Mutating an antibody Fv against a Klebsiella/Raoultella immunity protein

The starting design is an antibody Fv that sits across helices and an adjoining loop of its target, an immunity protein from the Klebsiella/Raoultella group. All structures here are computed, so every effect on binding is a prediction, not a measurement.

Target: MSDIELERFKTMLREESIDDLLTALAYKMPLHRLDPLIIRGRTEHITNSELIESFDRLYKAGILMTGENGQVVKGPKWVEPEFVKTEKYFPHPR

Starting design: VH: QVQLQQSGDDLVKPGASVKLSCKASGYDFIHYSIDWIKQRPGQGLEWIGRILPANGETYYNEIFKGKATLTVDISSSTAYIQLSSLSSEDSAVYFCARGTQFFYALLYWGQGTSVTVSS VL: DIQMTQSPASLSASVGETVTITCRTSGDIDNALAWYQQKQGKSPQLLVYNASRLMDGVPSRFSGSGSVTQYTLKISSLQPEDFGNYYCQHGSPGSNTFGGGTKVEIK

Here is the predicted structure of the unmutated complex.
């Protein structure tokens, strides 16, 4: 990962909502790696409750769900967060 | 407030079966796994298995296959463990705990049910 | 399939001392490790998850550290209420494994 890409990734972790970060990331990386990424990426203190409540909202909304092996997968109402749709941090090379 | 309320203690005879319950409240039952853990007197924690309420899928510690059967009743938000062919080695406290796919840790625990197998 | 070896099996220490409990794993668990405290006759309580993330409300004298296959729970300035049993645990989507436990007795 280039220095520019790393800084964009850090900016994404800092600036996007917890709900949108989990929507974009929770189905594609192990959860024990995602939690510390979010915690270290934010400038404010993130409580255990805030992460748990965000996860609960996404499950209740059908955005995330449990897959056949107990892993997190996209739910039936999964929608791409706006920062992903617009390629805000990782624009396609042209 | 997340709560896991377990059924009352049981005294049972060798060779019998017992079914223990774990009633969940304070959250959406289908969104989280329920794990079951055995603890014999003076001994450590032994993981028995996990059940996913949404689809009924189960995972077992190999040593408990054939001994324990995990089920759920979604309408009552209750998880069950059935223990078969009871012997003195099955005398223990049995805990249910809510897992989470997010942390793989067991954040909320029931109070435990003591099963005593006596002759 | 991960095996967990927790040491020591027991220890005694005075109030104010620092104690260390170690958990070794049979393979790399990528910091997916938790620590629990269990007092006599009670359910276990989660203290630490992801090797080093302290649960809200747990006193700051508790800390977790380690990586790969070796993990440590440290209790600085041991208090009377800290006696009890401690367990490490590794969880994955299809399994859980607990360490054998450490009994902490206050002198």
């Amino acid at each position: 990962m280039s220095d520019i890409e790393l800084e964009r990734f850090k900016t994404m972790l800092r600036e996007e909502s917890i709900d949108d970060l989990l929507t974009a990331l929770a189905y594609k990386m192990p959860l024990h790696r995602l939690d510390p990424l979010i915690i270290r990426g934010r400038t404010e203190h993130i409580t255990n409750s805030e992460l748990i409540e965000s996860f609960d909202r996404l499950y209740k909304a059908g955005i995330l769900m449990t897959g056949e092996n107990g892993q997190v997968v996209k739910g039936p109402k999964w929608v791409e967060p706006e920062f992903v749709k617009t390629e805000k941090y990782f624009p396609h090379p042209r | 407030q997340v709560q896991l309320q377990q059924s009352g203690d049981d005294l049972v005879k060798p060779g019998a079966s017992v079914k223990l319950s774990c009633k969940a409240s304070g959250y959406d039952f289908i969104h989280y796994s329920i794990d079951w853990i055995k603890q014999r007197p003076g001994q450590g924690l032994e993981w028995i298995g996990r059940i996913l309420p949404a689809n009924g899928e189960t995972y077992y510690n190999e040593i408990f296959k054939g001994k324990a059967t995990l089920t759920v009743d979604i309408s009552s938000s209750t998880a069950y463990i059935q223990l078969s062919s009871l012997s003195s080695e099955d005398s223990a406290v049995y805990f249910c705990a809510r897992g989470t796919q997010f942390f793989y840790a067991l954040l909320y625990w029931g109070q435990g049910t003591s099963v005593t197998v006596s002759s | 399939d991960i095996q967990m070896t927790q040491s020591p099996a027991s220890l005694s220490a005075s109030v104010g001392e620092t104690v260390t409990i170690t958990c070794r794993t049979s393979g790399d668990i990528d910091n997916a490790l938790a620590w629990y405290q269990q007092k006599q006759g009670k359910s276990p309580q989660l203290l630490v998850y992801n090797a080093s993330r302290l649960m809200d409300g747990v006193p700051s004298r508790f800390s977790g550290s380690g990586s790969v296959t070796q993990y440590t729970l440290k209790i600085s300035s041991l208090q009377p209420e800290d006696f009890g049993n401690y367990y490490c645990q590794h969880g994955s989507p299809g399994s859980n494994t607990f360490g054998g436990g450490t009994k902490v007795e206050i002198k």

Numbering runs sequentially along each chain, not by an antibody scheme. Binder residues are marked heavy or light, and unmarked residues belong to the target.

CDR-H3 lies in the middle, with heavy F102 against L31, D35, L51 and F55, and heavy F103 against I52. To one side, heavy Y32 hydrogen-bonds to target D56 and heavy H31 rests on target Y59. To the other, the light chain covers target H32, R33, D35 and N48. This design is the first reference, and any design that improves on the reference replaces it.

1. Light P93N replaces a CDR-L3 proline that rests on G70. The predicted effect is neutral, and the proline stays. The asparagine keeps that contact and hydrogen-bonds to the N69 backbone, but heavy Y59 loses its hold on N69, so gain and loss may cancel.

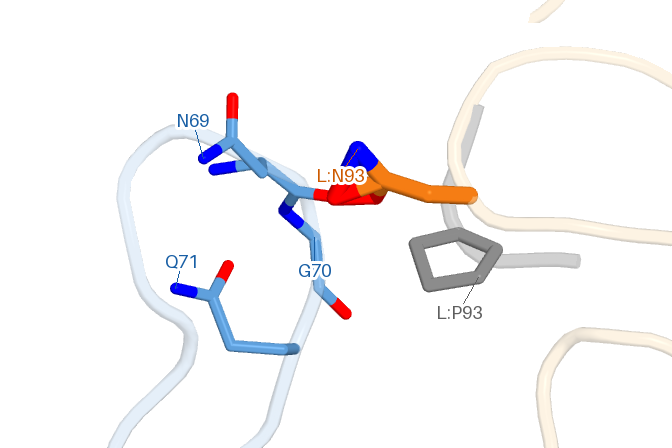
Light P93N near N69, G70 and Q71, with the old side chain gray, the new one orange and target residues blue. These views use one predicted model apiece and draw its polar contacts as dashes; a bond that most other predictions lack is treated as absent in the text.

2. Heavy A54N/T100H/Q101P changes two residues with no stable contact and a glutamine that touches F55 and hydrogen-bonds to T66. The design scores above the reference and takes its place. Heavy P101 fits against F55, Y59 and V72, heavy H100 also reaches F55, and heavy N54 in CDR-H2 bonds to the T66 backbone. Rings plausibly suit this aromatic patch, and proline may stiffen CDR-H3, but no single mutation can be credited.

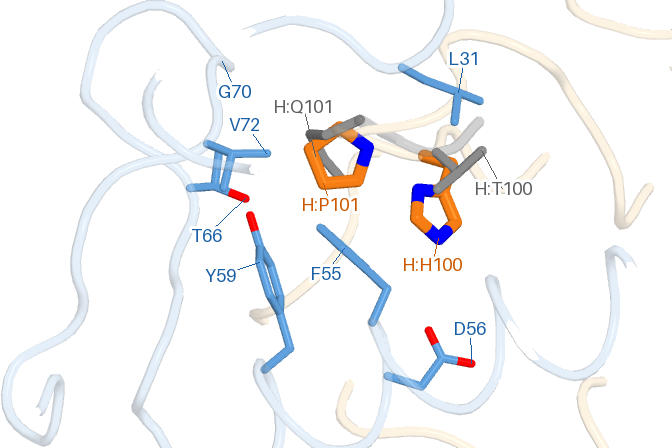
Heavy Q101P and T100H with target F55, D56, Y59, T66 and V72.

3. Light A32L/Y49V alters the CDR-L1 alanine on target H32 and a framework tyrosine lying against L31 and N48. The pair is expected to reduce affinity and is dropped. The leucine still meets H32, whereas the valine hardly reaches N48. Losing the tyrosine's broad surface is a likely cost, though the leucine could also be too bulky.

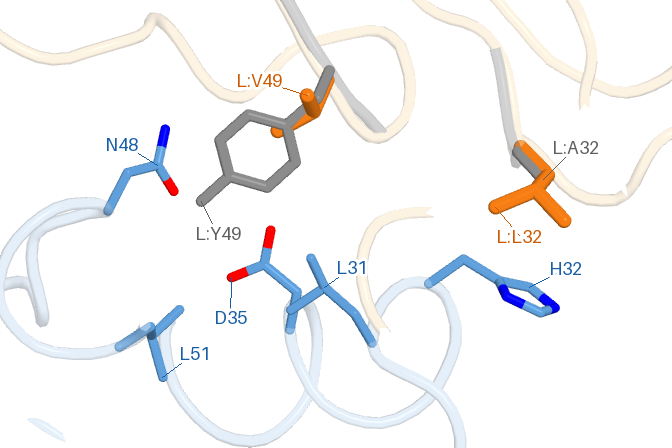
Light Y49V and A32L beside target L31, H32 and N48.

4. Heavy E57Y/F102W changes a CDR-H2 glutamate that grazes E68 and the phenylalanine now seated among L22, A26, P30, L31, L34, F55 and V72. The design scores level with the reference, which stands. The tryptophan keeps most of those contacts and bonds to the backbones of M29 and L31, while heavy Y57 remains peripheral. The pocket seems to accept a larger ring without clear benefit.

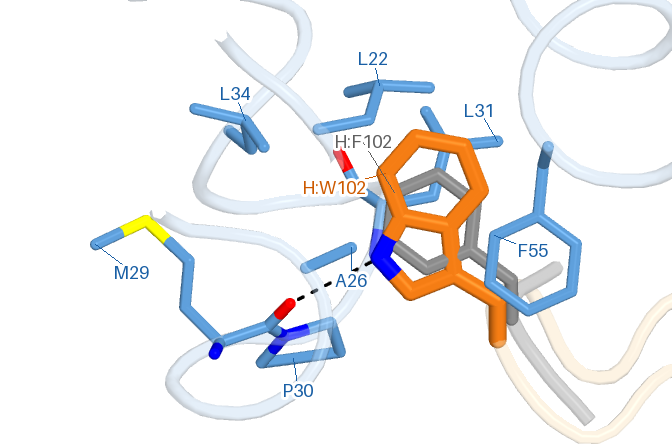
Heavy F102W among target L22, M29, L31, L34 and F55.

5. Heavy P101R puts arginine where proline meets F55, Y59 and V72. The predicted effect is strongly negative, so the proline is retained. The model cannot place this variant reliably, leaving no contacts to interpret. A long, charged side chain probably suits this compact hydrophobic site poorly, and the loop also loses proline's constraint.

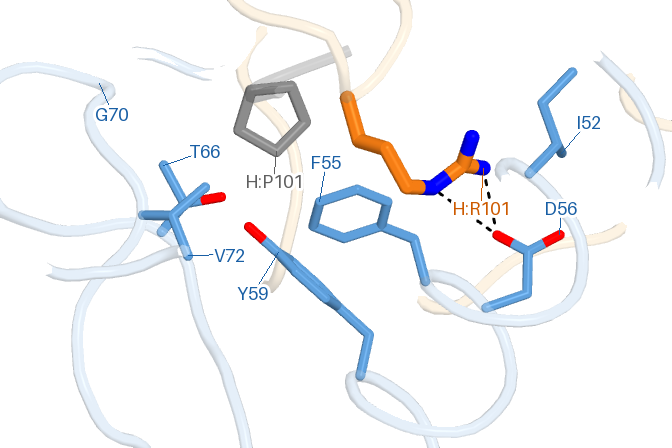
Heavy P101R with target F55, Y59 and V72.

6. Heavy F103V shrinks a side chain touching L31 and I52, and light G91Y adds one at a CDR-L3 position with no lasting contact. By the model this design is more likely to bind, and both mutations carry forward. The valine keeps the same partners, light Y91 makes no consistent target contact, and heavy Y104 gains H32. The loops may settle together differently, but the contacts do not show which mutation helps.

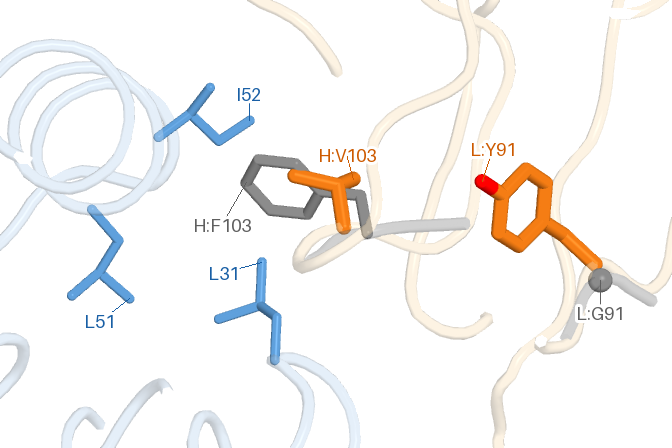
Heavy F103V and light G91Y with target L31, L51 and I52.

7. Heavy F102Y adds a hydroxyl to the ring in the hydrophobic pocket, and light R53D reverses a CDR-L2 charge that pairs with D35. The design scores below the reference and is set aside. The tyrosine hydrogen-bonds to D35, but light D53 now puts a negative charge beside that same carboxylate. Trading a salt bridge for repulsion looks the likelier cause.

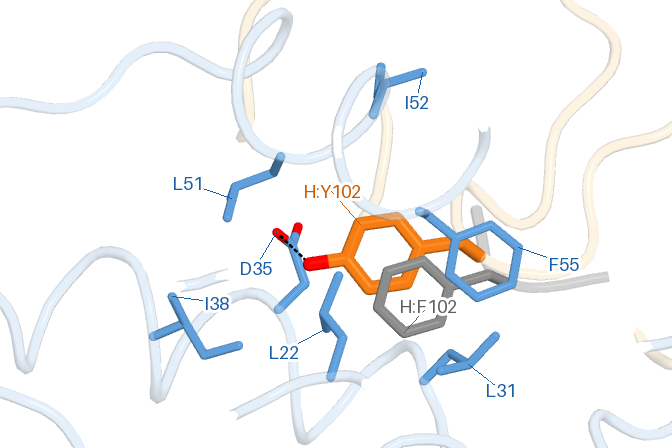
Heavy F102Y surrounded by target L22, L31, D35, L51 and F55.

8. Heavy Y104F and light D30Y change two neighbours of target H32, the first of which also touches P30. The predicted effect is negative, and neither is kept. Light Y30 still lies on H32, but heavy F104 only brushes L31, and light A32 loses the histidine. Packing around H32 appears to loosen, through either mutation or both.

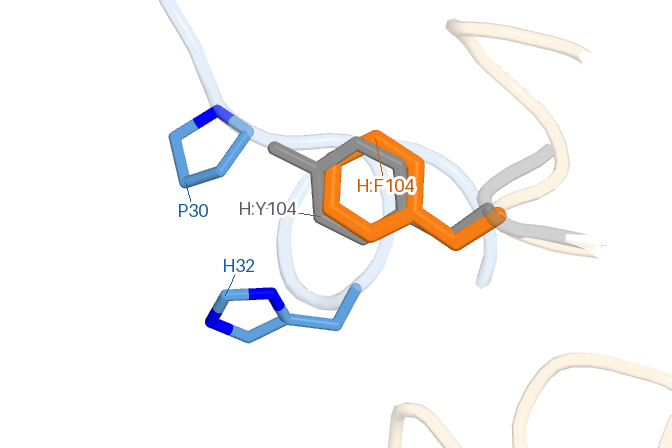
Heavy Y104F next to target P30 and H32.

9. Light A32V modestly enlarges the alanine against target H32. Predicted affinity is essentially unchanged, as is the reference. The valine holds the same contact, while heavy F102 shifts from A26 and P30 toward D35 and L51, and heavy H100 picks up I52. This looks like an even exchange.

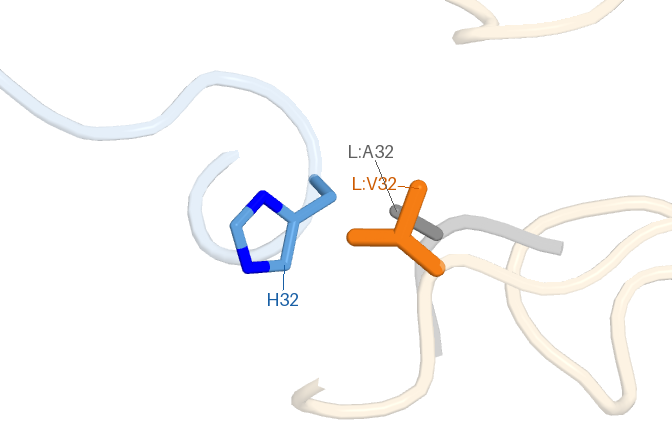
Light A32V beside target H32.

10. Heavy F102Y and light A32V now come together, at the pocket phenylalanine and the alanine on H32. The combination is expected to enhance affinity and becomes the reference. Heavy Y102 lies against L51 and F55 and hydrogen-bonds to D35, while light V32 stays on H32. Since the valine alone is neutral, the hydroxyl probably contributes, at least in its company. Light R53 keeps its salt bridge here, which further implicates its reversal in design 7.

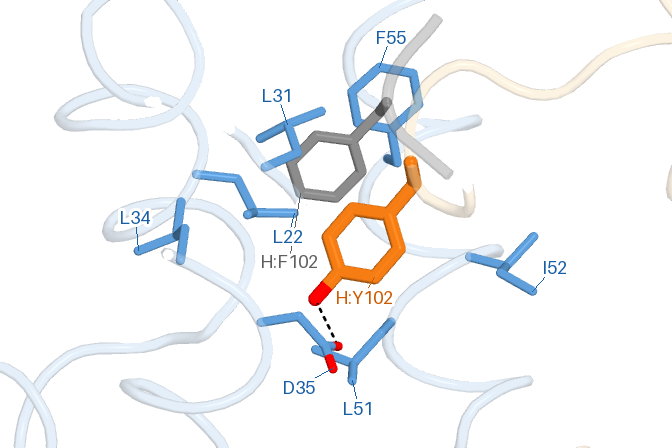
Heavy F102Y with target L31, D35, L51 and F55.

11. Heavy N54D/H100R replaces the asparagine bonded to the T66 backbone and the histidine that touches I52 and F55 and bonds to target D56. The model finds this design far less likely to bind, and it is discarded. No dependable bound arrangement emerges. Aspartate lacks asparagine's side-chain hydrogen-bond donor, and arginine may not fit the histidine's space, but both explanations are conjecture.

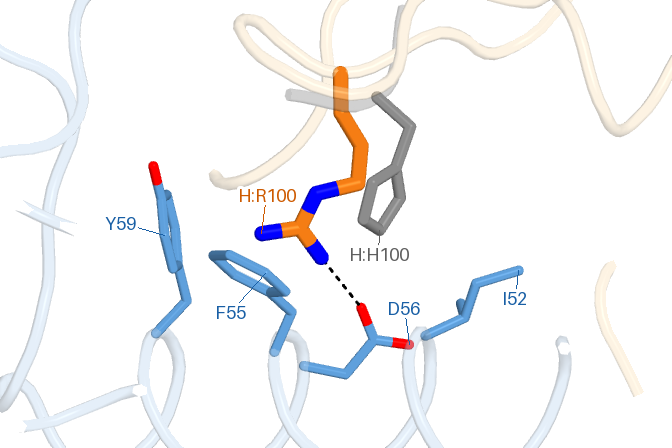
Heavy H100R with target I52, F55, D56 and Y59.

12. Heavy Y32F removes the CDR-H1 hydroxyl bonded to target D56, and light D30E lengthens an aspartate that bonds to H32 and pairs with R33. The design scores far below the reference and is not kept. Both new side chains are left with only glancing contacts. These polar interactions seem to need exact groups and reach, although the two losses cannot be weighed separately.

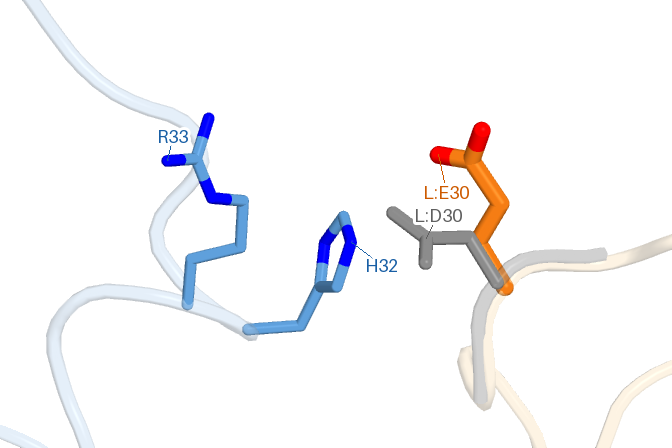
Light D30E near target H32 and R33.

13. Light D30Y/P93K changes that same aspartate on H32 and R33, plus a proline that now only skims N69. A large reduction in affinity is expected, so the reference holds. The tyrosine touches H32 without the hydrogen bonds or the R33 salt bridge, and the lysine rests on N69. Heavy Y102 also loses its bond to D35. The missing polar links probably outweigh any added packing.

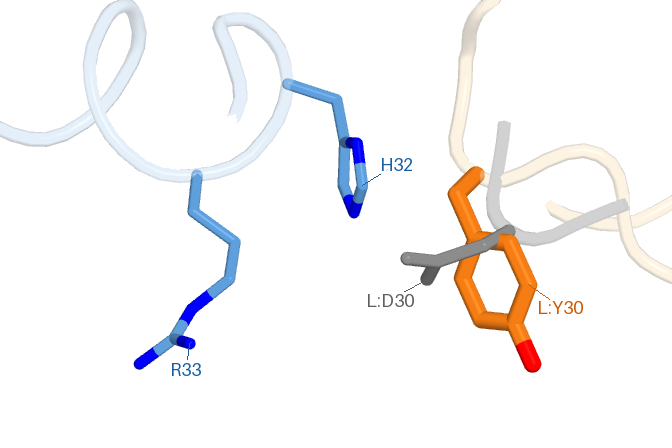
Light D30Y near target H32 and R33.

14. Heavy D28E alters a CDR-H1 residue on the fringe of K60, and light R53I replaces the arginine that pairs with D35 and leans on I39. The predicted effect is strongly negative, and both are dropped. Heavy E28 stays marginal, while the isoleucine touches P36 instead. Light Y49 gains a bond to D35, but apparently this cannot stand in for the salt bridge also lost in design 7.

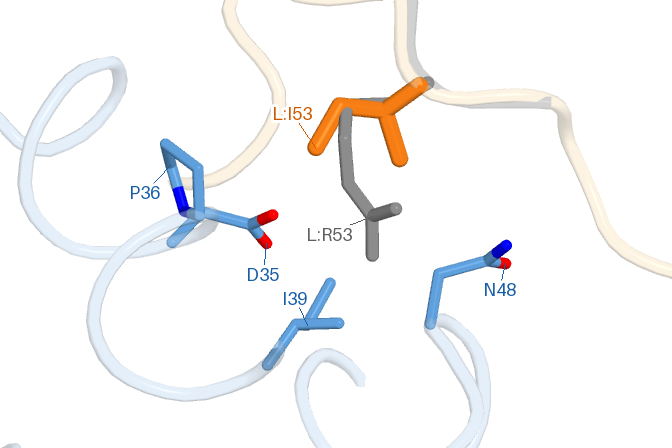
Light R53I with target D35, P36 and I39.

15. Light P93N returns on the current reference, where the proline scarcely meets N69. It again scores about the same and is left out. The asparagine makes only faint contact with N69, G70 and Q71, suggesting that this edge contributes little.

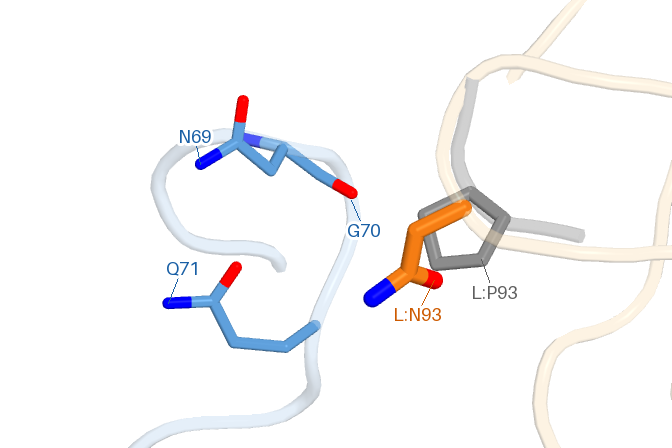
Light P93N alongside target N69, G70 and Q71.

16. Heavy V103W/Y104V changes the residues on I52 and H32, respectively, and light D56Y replaces a CDR-L2 aspartate bonded to N48 and S49. By the model, binding is much less likely, and none carries forward. The tryptophan still touches I52, but heavy V104 disengages, light Y56 merely grazes N48, and heavy L107 loses I52. The broken hydrogen bonds are a plausible cause, as is crowding by the tryptophan.

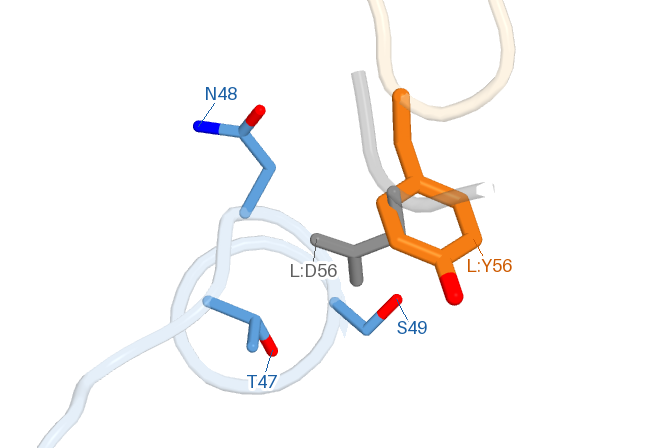
Light D56Y beside target T47, N48 and S49.

17. Heavy Y104N exchanges the tyrosine lying on target H32 for a small polar residue. The predicted effect is positive, making this the reference. The asparagine hardly touches H32, while heavy Y102 gains L31. The benefit belongs to this mutation, but the contacts explain it poorly; less bulk may let heavy Y102 seat better.

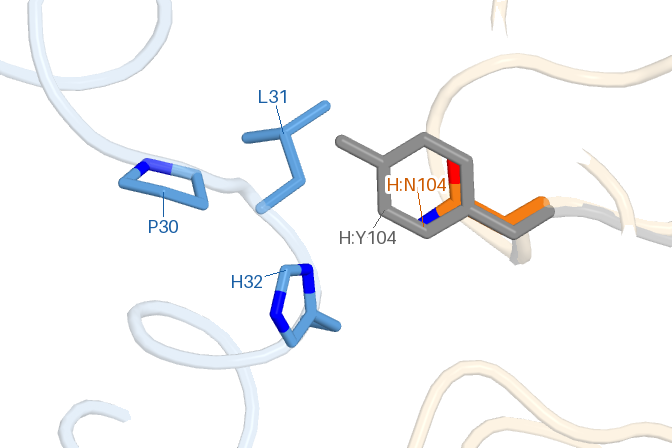
Heavy Y104N with target P30, L31 and H32.

Design 17 is the best overall, scoring far above the start with a confidently modelled interface. It carries heavy A54N/T100H/Q101P/F102Y/F103V/Y104N and light A32V/G91Y.

Final design: VH: QVQLQQSGDDLVKPGASVKLSCKASGYDFIHYSIDWIKQRPGQGLEWIGRILPNNGETYYNEIFKGKATLTVDISSSTAYIQLSSLSSEDSAVYFCARGHPYVNALLYWGQGTSVTVSS VL: DIQMTQSPASLSASVGETVTITCRTSGDIDNVLAWYQQKQGKSPQLLVYNASRLMDGVPSRFSGSGSVTQYTLKISSLQPEDFGNYYCQHYSPGSNTFGGGTKVEIK

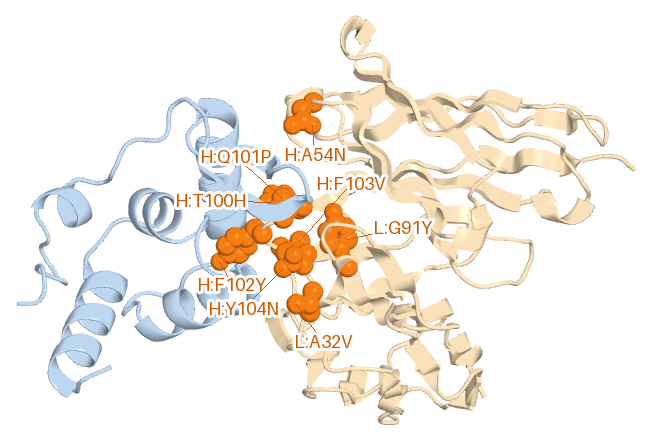
The final complex, with the target pale blue, the binder pale orange and side chains that differ from the start as orange spheres.

The predictions favor a CDR-H3 that fits closely over target L31, L51, I52, F55 and Y59. That means compact rings at heavy 100 and 101 (histidine and proline), an aromatic at heavy 102, preferably a tyrosine that reaches D35, and a modest hydrophobic residue at heavy 103. Heavy 104 needs no ring and does better as asparagine than as tyrosine. Heavy N54, light V32 and light Y91 belong to favored combinations, with no individual benefit shown.

Around that core, the model favors well-matched polar partners: light D30 for target H32 and R33, a positive light R53 for D35, light D56 for N48 and S49, and the heavy Y32 hydroxyl for target D56. It disfavors arginine at heavy 101, as well as the heavy N54D/H100R and light A32L/Y49V pairs. Every design that replaces one of those polar partners also scores lower, though always with another mutation present, so the predictions favor leaving them intact and keeping negative charge away from D35.